# Refining a minibinder against an L,D-TPase domain protein

The target was an L,D-TPase catalytic domain-containing protein from an unclassified Rhodobacter.

Target sequence: MTVMRLTTWLMSVVLVVGLTGCLDWASETDRGDPITSVEVFKKNRKMRLMAGTKVVREFEIALGFSPRGHKAVEGDGRTPEGRYYITHRQPLSRFHLSLGISYPNAKDKAVARAMGKDPGGEIFIHGRNKYRSKNYGDWTEGCIAVTDRDMDYIFVAVTPKTPIIIHP

Starting minibinder, 76 residues: DDDDRFDAMEFTLSGMYDFFKANGLSADALREALRRAVAEHLRRNPPSRRHRLVLAAIVDAIVEQYRAYRRRRRRQ

Modelled complex:
């Protein structure tokens, strides 16, 4: 057959390889206002993603099984209160996806030490909050739980080192 | 449904991480393998925009976790 048919086949193969190889993923993650902080309101069971002073998104959350008061010791079921930051993304999480929170800070450690106790740790924002929010909806050991769908958004939008402020 | 297929994809990516870790393969090779697995998944299961974006973020996070692991190994 003609040289034109051979070049058409080669062009088709090159286009398929080129389109599958390198482009869509990075460009599609780069939309919307950068999140500059996370605000958690324990009383109202709300979490907000902030771009400066603008509220970009708000989510329903569940807290630790003892939701009142600041976490002081390992096992108390309380969700921390105060100023922290997002430490890392954990993509291989049994709770779907997780973001680490920097609890315990120096003050938390000092308070726990004065009590002769371990402050605990491994506090995350994570998924798997479905229908466990019956009355108060609080079922974690101190982590902040959202739905898997909400966690998909949060995992993409919130980067490590982002401040998180957890209000009573 | 889409969430069940997504959970299966996450399980597969976890297995690939463990395989590369156990065999000492490069982070660049891991990234390429993860991108190919995700691309095949998306070809068979046309994505929502949400799934496409979150899978990209997952791949990046896995590779960063692996690079951190490799840095720690070099200090030993």
């Amino acid at each position: 057959m003609t040289v034109m048919r051979l070049t058409t086949w080669l062009m088709s193969v090159v286009l398929v390889v080129g389109l599958t190889g390198c482009l869509d993923w990075a460009s599609e993650t780069d939309r919307g206002d950068p999140i500059t902080s996370v605000e958690v309101f324990k009383k109202n069971r709300k979490m907000r993603l902030m771009a400066g002073t603008k509220v970009v998104r708000e989510f329903e959350i569940a807290l630790g099984f003892s939701p009142r008061g600041h976490k002081a010791v390992e096992g108390d079921g309380r969700t921390p209160e105060g100023r922290y930051y997002i430490t890392h993304r954990q993509p291989l999480s049994r709770f779907h996806l997780s973001l680490g929170i920097s609890y315990p800070n120096a003050k938390d450690k000092a308070v726990a030490r004065a009590m002769g106790k371990d402050p605990g740790g491994e506090i995350f924002i994570h998924g798997r909050n479905k229908y466990r929010s019956k009355n108060y909806g609080d079922w974690t050991e101190g982590c902040i739980a959202v739905t898997d769908r909400d966690m998909d958004y949060i995992f993409v939008a919130v980067t490590p080192k982002t401040p998180i402020i957890i209000h009573p | 449904d889409d969430d069940d297929r997504f959970d299966a994809m996450e399980f597969t990516l976890s297995g690939m991480y463990d395989f590369f870790k156990a065999n000492g393969l490069s982070a660049d090779a891991l990234r390429e393998a993860l991108r190919r697995a995700v691309a095949e998944h998306l070809r068979r299961n046309p994505p929502s925009r949400r799934h496409r974006l979150v899978l990209a973020a997952i791949v990046d996070a896995i590779v960063e976790q692996y690079r951190a692991y490799r840095r720690r190994r070099r200090r030993q």

The site combined a largely nonpolar target loop (P91, L92, H96, L97), a nearby helix (D152, F155, V156) and a second loop bearing W25. The binder met it mainly through helices 1 and 3. Every structure and binding effect described here was computed, not measured. Mutations were made only in the binder, and each variant was compared with the current lead, initially the starting design.

## 1. E10->D/I58->M/Q65->T

E10->D/I58->M/Q65->T was predicted to diminish binding. The shorter D10 lost the hydrogen bond to target H96, while M58 kept target P91 and L97 and added F155. Position 65 stayed peripheral. The binder shifted, taking V54 off target V156, and these losses may have outweighed the methionine's extra reach.

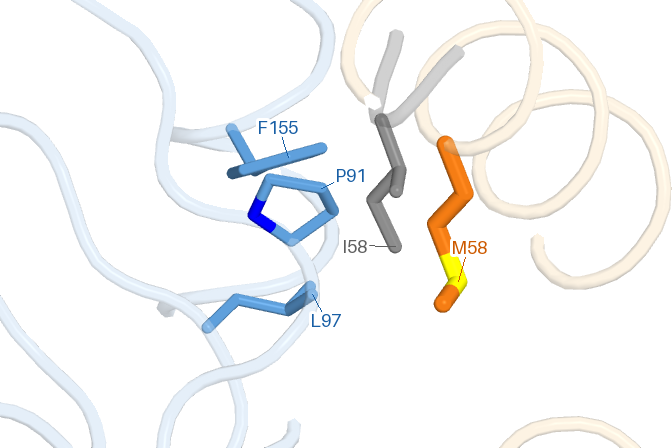
I58->M beside target P91, L97 and F155, with the old side chain gray, the new one orange and target residues blue. In every panel, a dashed line is a polar contact in that particular model; the text goes by what most predictions agree on, which may be fewer bonds.

## 2. D7->S/R43->I/L55->R/A56->L

D7->S/R43->I/L55->R/A56->L gave a far poorer predicted binder. S7 gave up the salt bridge to target R128, and R55 lost leucine's packing against target W25. L56 still met that tryptophan, and position 43 remained outside the interface. Either lost interaction could have contributed.

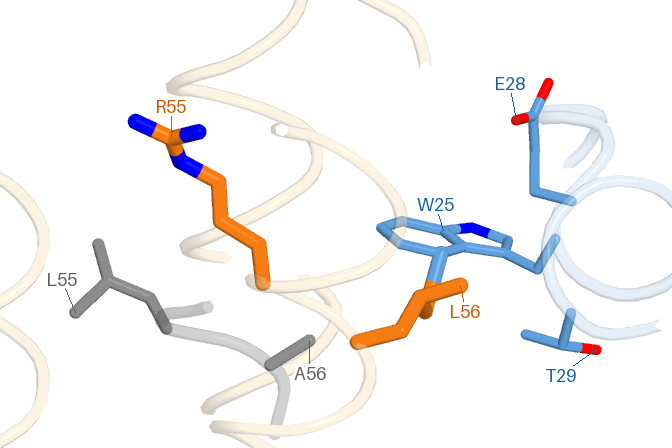
A56->L and L55->R near target W25, E28 and T29.

## 3. A61->E/I62->H/Q65->L

A61->E/I62->H/Q65->L was computed to be strongly unfavorable. A61 had rested against target R89 and P91, and I62 against target P91 and L92. The variant could not be placed reliably, so a mismatch between polar side chains and this nonpolar patch was only an inference.

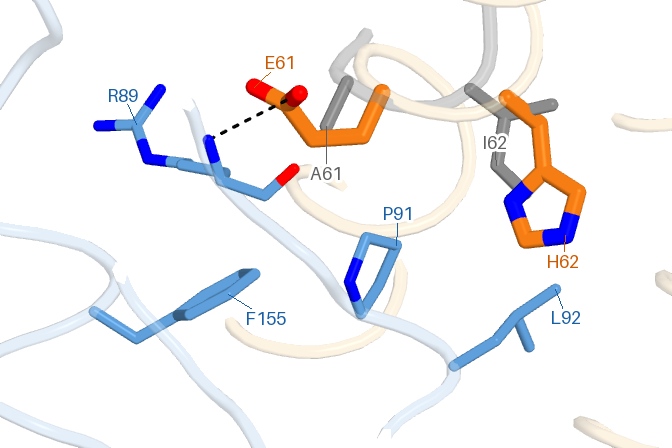
A61->E and I62->H with target R89, P91, L92 and F155.

## 4. R52->Q/I58->F

With R52->Q/I58->F, the design was predicted to bind much more weakly. Neutral Q52 lost the salt bridge to target E28. The binder adopted a different orientation, in which F58 kept target P91 but exchanged L97 for V17 and G18. The ring may have been too bulky for isoleucine's place.

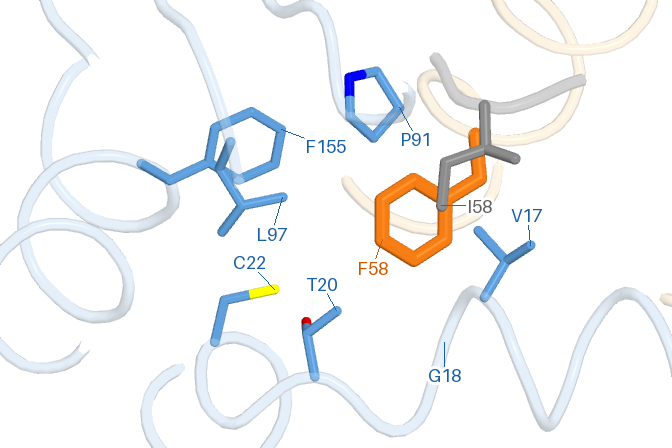
I58->F with target V17, G18, P91 and L97, the old binder overlaid on the new pose.

## 5. V54->T/I62->L

V54->T/I62->L was inferior by the score. Threonine resembles valine in shape but carries a hydroxyl; here it kept target D152 and lost V156 as the binder shifted. L62 retained target P91 and L92, making the lost nonpolar contact at position 54 a plausible cause.

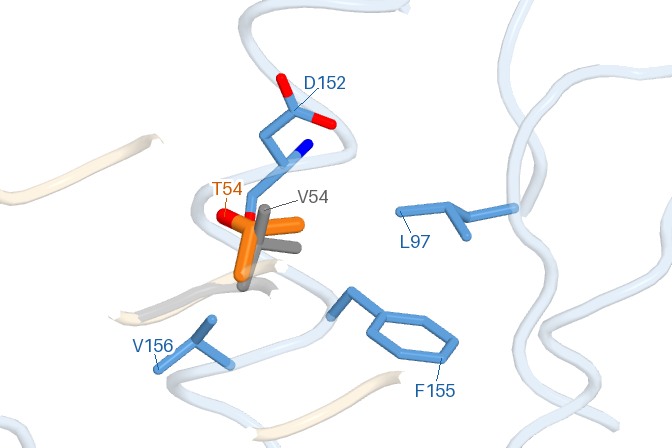
V54->T among target L97, D152, F155 and V156.

## 6. D7->Y/A57->V

D7->Y/A57->V was predicted to boost binding, and the variant became the current lead. Y7 traded the salt bridge with target R128 for packing against H96, K130 and Y131 and a hydrogen bond to D148. V57 extended alanine's contact with target F155 to R89 and V156. As the binder shifted, its D1 and D4 paired with target K130, and D4 hydrogen-bonded to target Y131. Both larger side chains may have filled unused space.

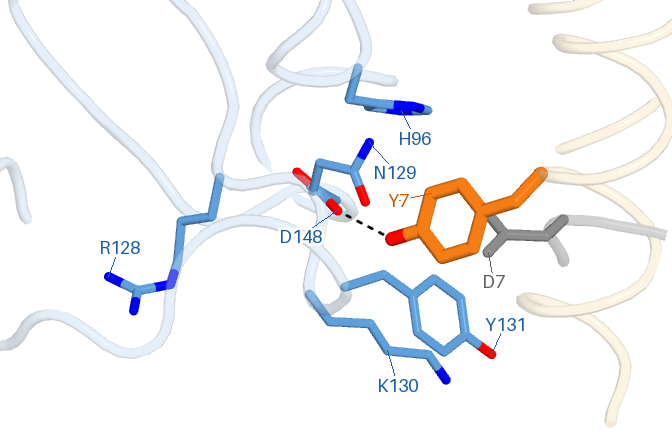
D7->Y with target H96, R128, K130, Y131 and D148.

## 7. R50->F/Q65->M

R50->F/Q65->M was predicted to diminish binding sharply. R50 had lain against target W25 and formed a salt bridge with D152, although close to the target's positive R149. Q65 had only grazed the site. With no dependable model of the new complex, contacts could not explain the drop.

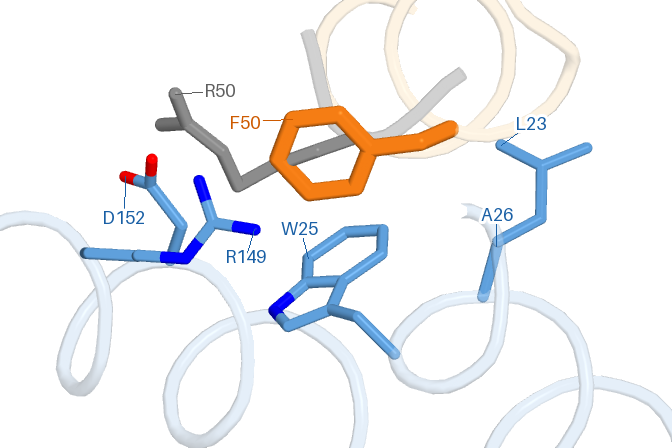
R50->F near target W25, R149 and D152, the variant overlaid on the earlier pose.

## 8. E10->R/L53->E/V57->E

E10->R/L53->E/V57->E produced a much poorer predicted binder. Its placement was uncertain. Previously, E10 had hydrogen-bonded to target H96, L53 had touched target W25, and V57 had met target R89, F155 and V156. Burying two carboxylates at these largely nonpolar contacts could have been costly.

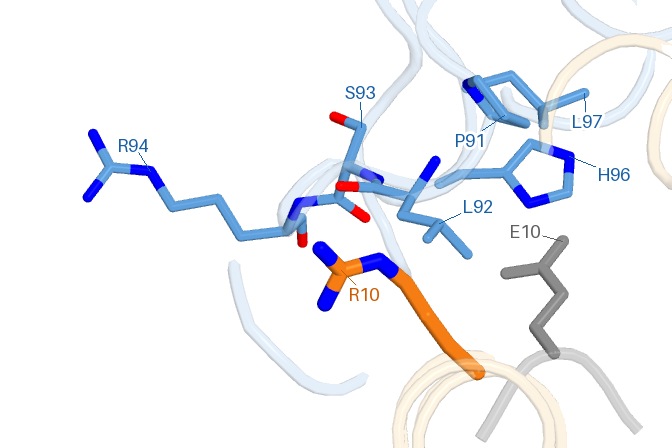
E10->R near target P91, S93 and H96, the variant overlaid on the earlier pose.

## 9. Y17->F/R50->T

Y17->F/R50->T was far inferior by the score. Position 17, which had leaned on target L92, lost its hydroxyl. Threonine was perhaps too short to span target W25 and D152 as R50 had, but no trustworthy arrangement emerged to check this.

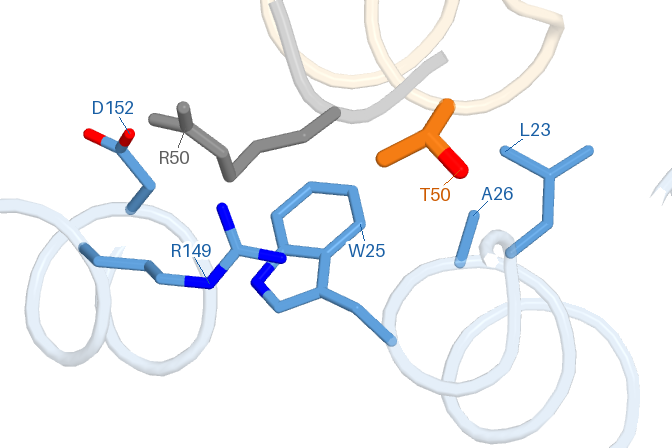
R50->T near target W25, R149 and D152, the variant overlaid on the earlier pose.

## 10. E10->R/L42->N/Q65->M

The E10->R/L42->N/Q65->M variant was predicted to bind more tightly and became the current lead. Where E10 had hydrogen-bonded to target H96, R10 lay against that residue and bonded to the backbone of target P91, S93 and H96. Arginine's several donors suit a loop's exposed carbonyls. M65 turned a glancing contact into packing against target P91 and L92. Position 42 made no stable contact, and binder D1 lost its salt bridge.

R10 and M65 had each appeared in a rejected variant, showing how much accompanying mutations can matter.

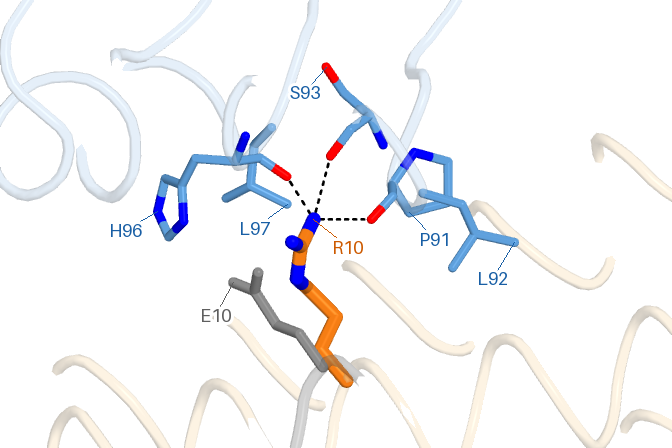
E10->R beside target P91, L92, S93, H96 and L97.

## 11. L53->R/V54->L

L53->R/V54->L left predicted binding about the same and was not kept. Position 53 moved from target W25 to V156, while L54 retained target D152 and V156. Binder R50 and I58 lost packing against target D152 and P91, respectively, possibly offsetting any gain.

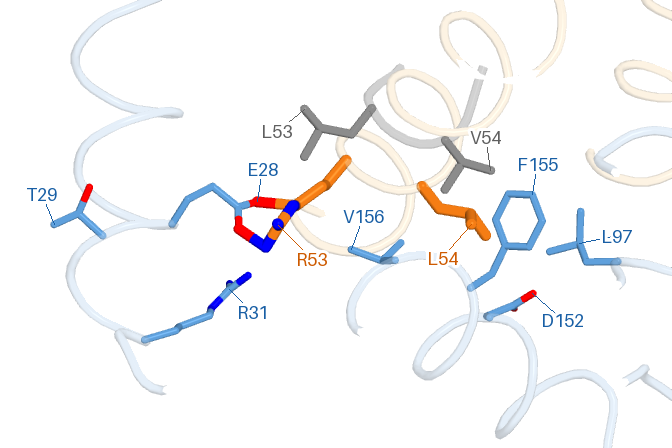
V54->L and L53->R with target E28, D152, F155 and V156.

## 12. D4->E/F6->L/R50->F/V54->L

D4->E/F6->L/R50->F/V54->L was computed to be favorable, and all four mutations entered the current lead. F50 gave up the salt bridge to target D152 but removed a like charge beside R149, and settled against target W25, D152, Y153 and V156. E4 and L54 kept their predecessors' partners, while L6 largely withdrew from target H96. Binder L53 replaced V57 against target V156.

F50 had fared badly in variant 7, so its fit here may have depended on its surroundings, perhaps including L54.

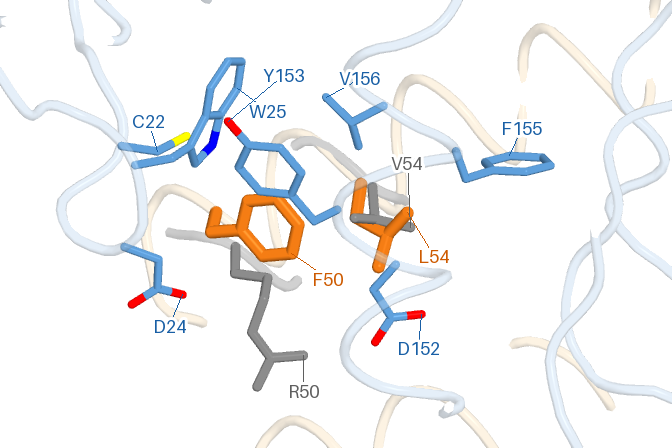
R50->F and V54->L with target W25, D152, Y153 and V156, the old binder overlaid on the new pose.

## 13. L6->S/L53->Y/D60->I

L6->S/L53->Y/D60->I was predicted to diminish binding greatly. Of the three, only L53 had been well engaged, against target C22 and V156. A rigid tyrosine ring might have crowded that spot, though the modelled complex was too uncertain to tell.

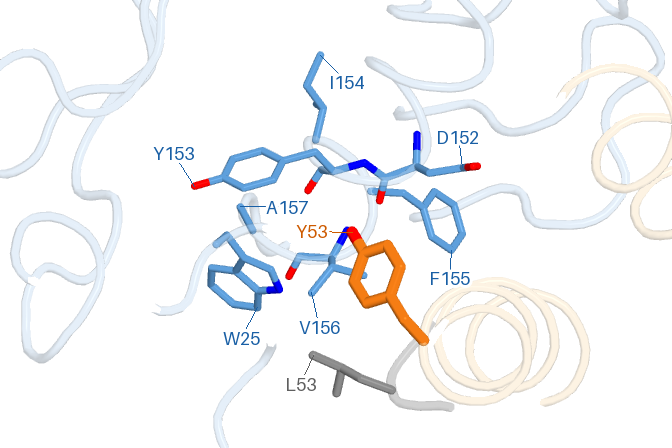
L53->Y near target W25, Y153 and V156, the variant overlaid on the earlier pose.

## 14. E4->D/L54->V/A61->T/M65->E

After E4->D/L54->V/A61->T/M65->E, the design was predicted to bind far more weakly. It sat differently: D4 lost target K130 and Y131, V54 kept only target V156, and E65 left target P91 and L92. T61 preserved alanine's contacts. Since D4 and V54 had served in earlier leads, suspicion fell more on charge at 65 or branching at 61.

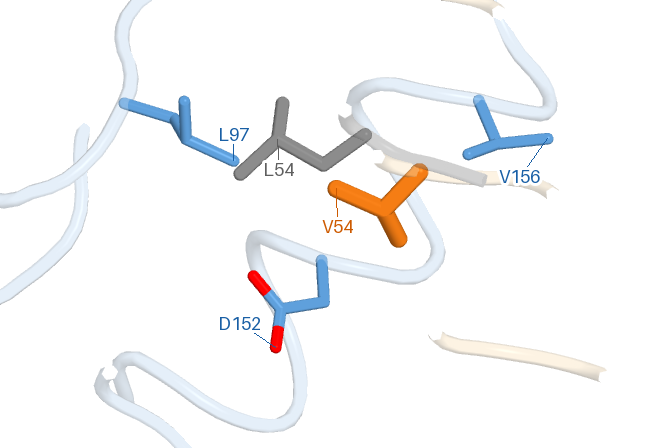
L54->V with target L97, D152 and V156, the old binder overlaid on the new pose.

## 15. R35->I/R49->Q/A56->V/R67->E

R35->I/R49->Q/A56->V/R67->E was computed to be roughly neutral, leaving the current lead in place. The binder shifted and Q49 reached target E28. The other three positions had no lasting target contact before or after, which probably explained their tolerance.

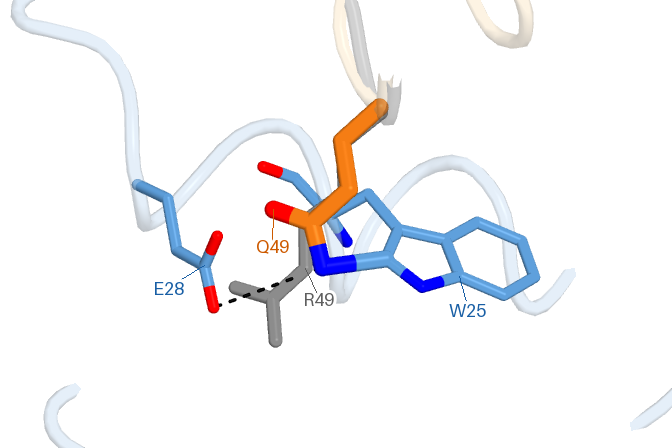
R49->Q with target W25 and E28, the old binder overlaid on the new pose.

## 16. Y7->N/S14->T/R49->W/I62->L

Y7->N/S14->T/R49->W/I62->L made a far poorer predicted binder. N7 merely brushed target H96 and lost K130, Y131 and D148, while binder E4 also let go of target K130 and Y131. T14 and L62 kept their contacts, and W49 found no partner. Loosening of helix 1 was a plausible cause, though L62 had also appeared in unfavorable variant 5.

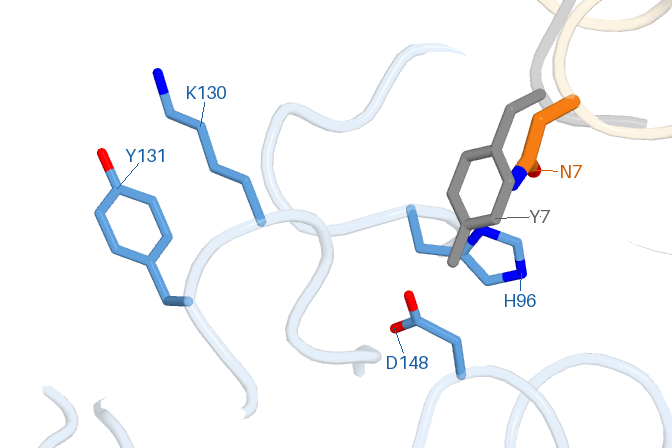
Y7->N with target H96, K130, Y131 and D148.

## 17. F11->G/A22->R/R35->E/L53->R

F11->G/A22->R/R35->E/L53->R was about level by the score and was set aside. Positions 11, 22 and 35 lay outside the interface. R53 lost target C22 but kept V156, perhaps through its aliphatic stem. Binder E4 and Y7 both lost target Y131 without an evident net cost.

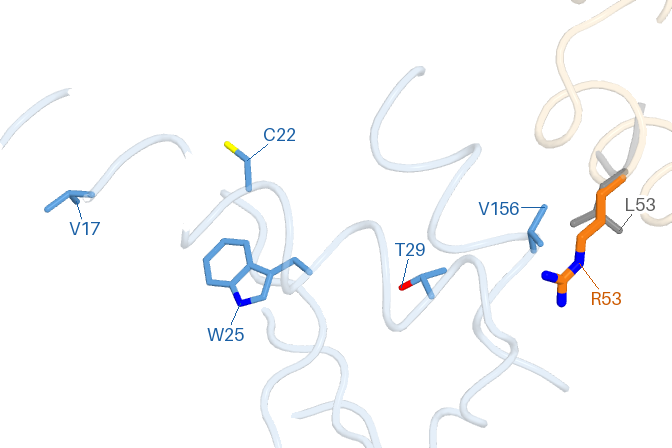
L53->R near target C22, W25 and V156.

## 18. Y7->R/L53->R

Y7->R/L53->R was predicted to bind about as tightly as the current lead, which was retained. R7 kept target K130 and hydrogen-bonded to N129, possibly compensating for tyrosine's other contacts. R53 again met target V156. Binder E4 lost both its partners, suggesting that those interactions were dispensable.

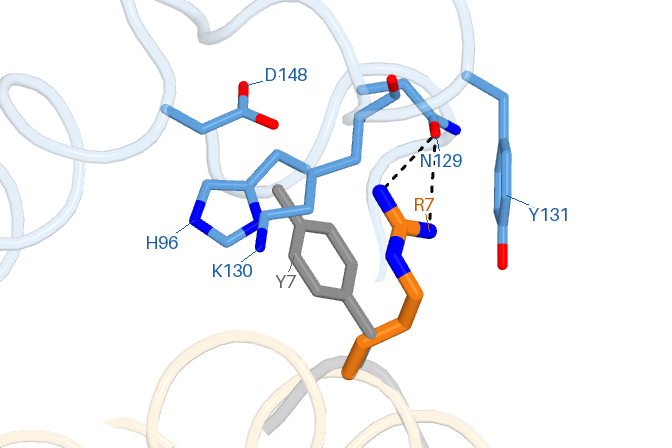
Y7->R with target H96, N129, K130, Y131 and D148.

## The final design and what the target favors

The best design was variant 12, predicted to bind far more tightly than the start. It carried D4->E/F6->L/D7->Y/E10->R/L42->N/R50->F/V54->L/A57->V/Q65->M, and its interface was modelled with confidence.

Final sequence: DDDERLYAMRFTLSGMYDFFKANGLSADALREALRRAVAEHNRRNPPSRFHRLLLAVIVDAIVEMYRAYRRRRRRQ

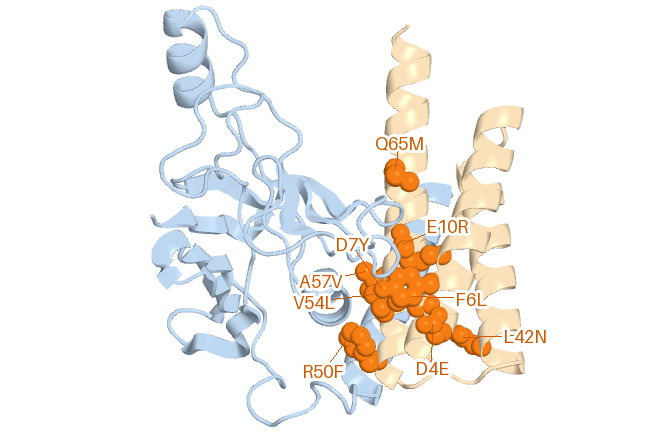
The final complex, with the target pale blue, the binder pale orange and side chains that differ from the start as orange spheres.

On binder helix 1, the predictions favored a long hydrogen-bonding side chain at 7, tyrosine or arginine, beside target K130, and arginine at 10 to engage the backbone of target P91, S93 and H96.

On helix 3, they favored a nonpolar face. Binder F50, L53 and L54 gathered around target V156, binder V57 and I58 met target F155, and binder A61, I62 and M65 covered the target's P91 and L92 patch. Position 53 also tolerated arginine.

The predictions disfavored variants with glutamate at binder positions 53, 57, 61 or 65, aromatic rings at 53, 58 or 62, or short polar residues at 7, 50 or 54. Because mutations always came in groups, each of these preferences remained an inference from combinations.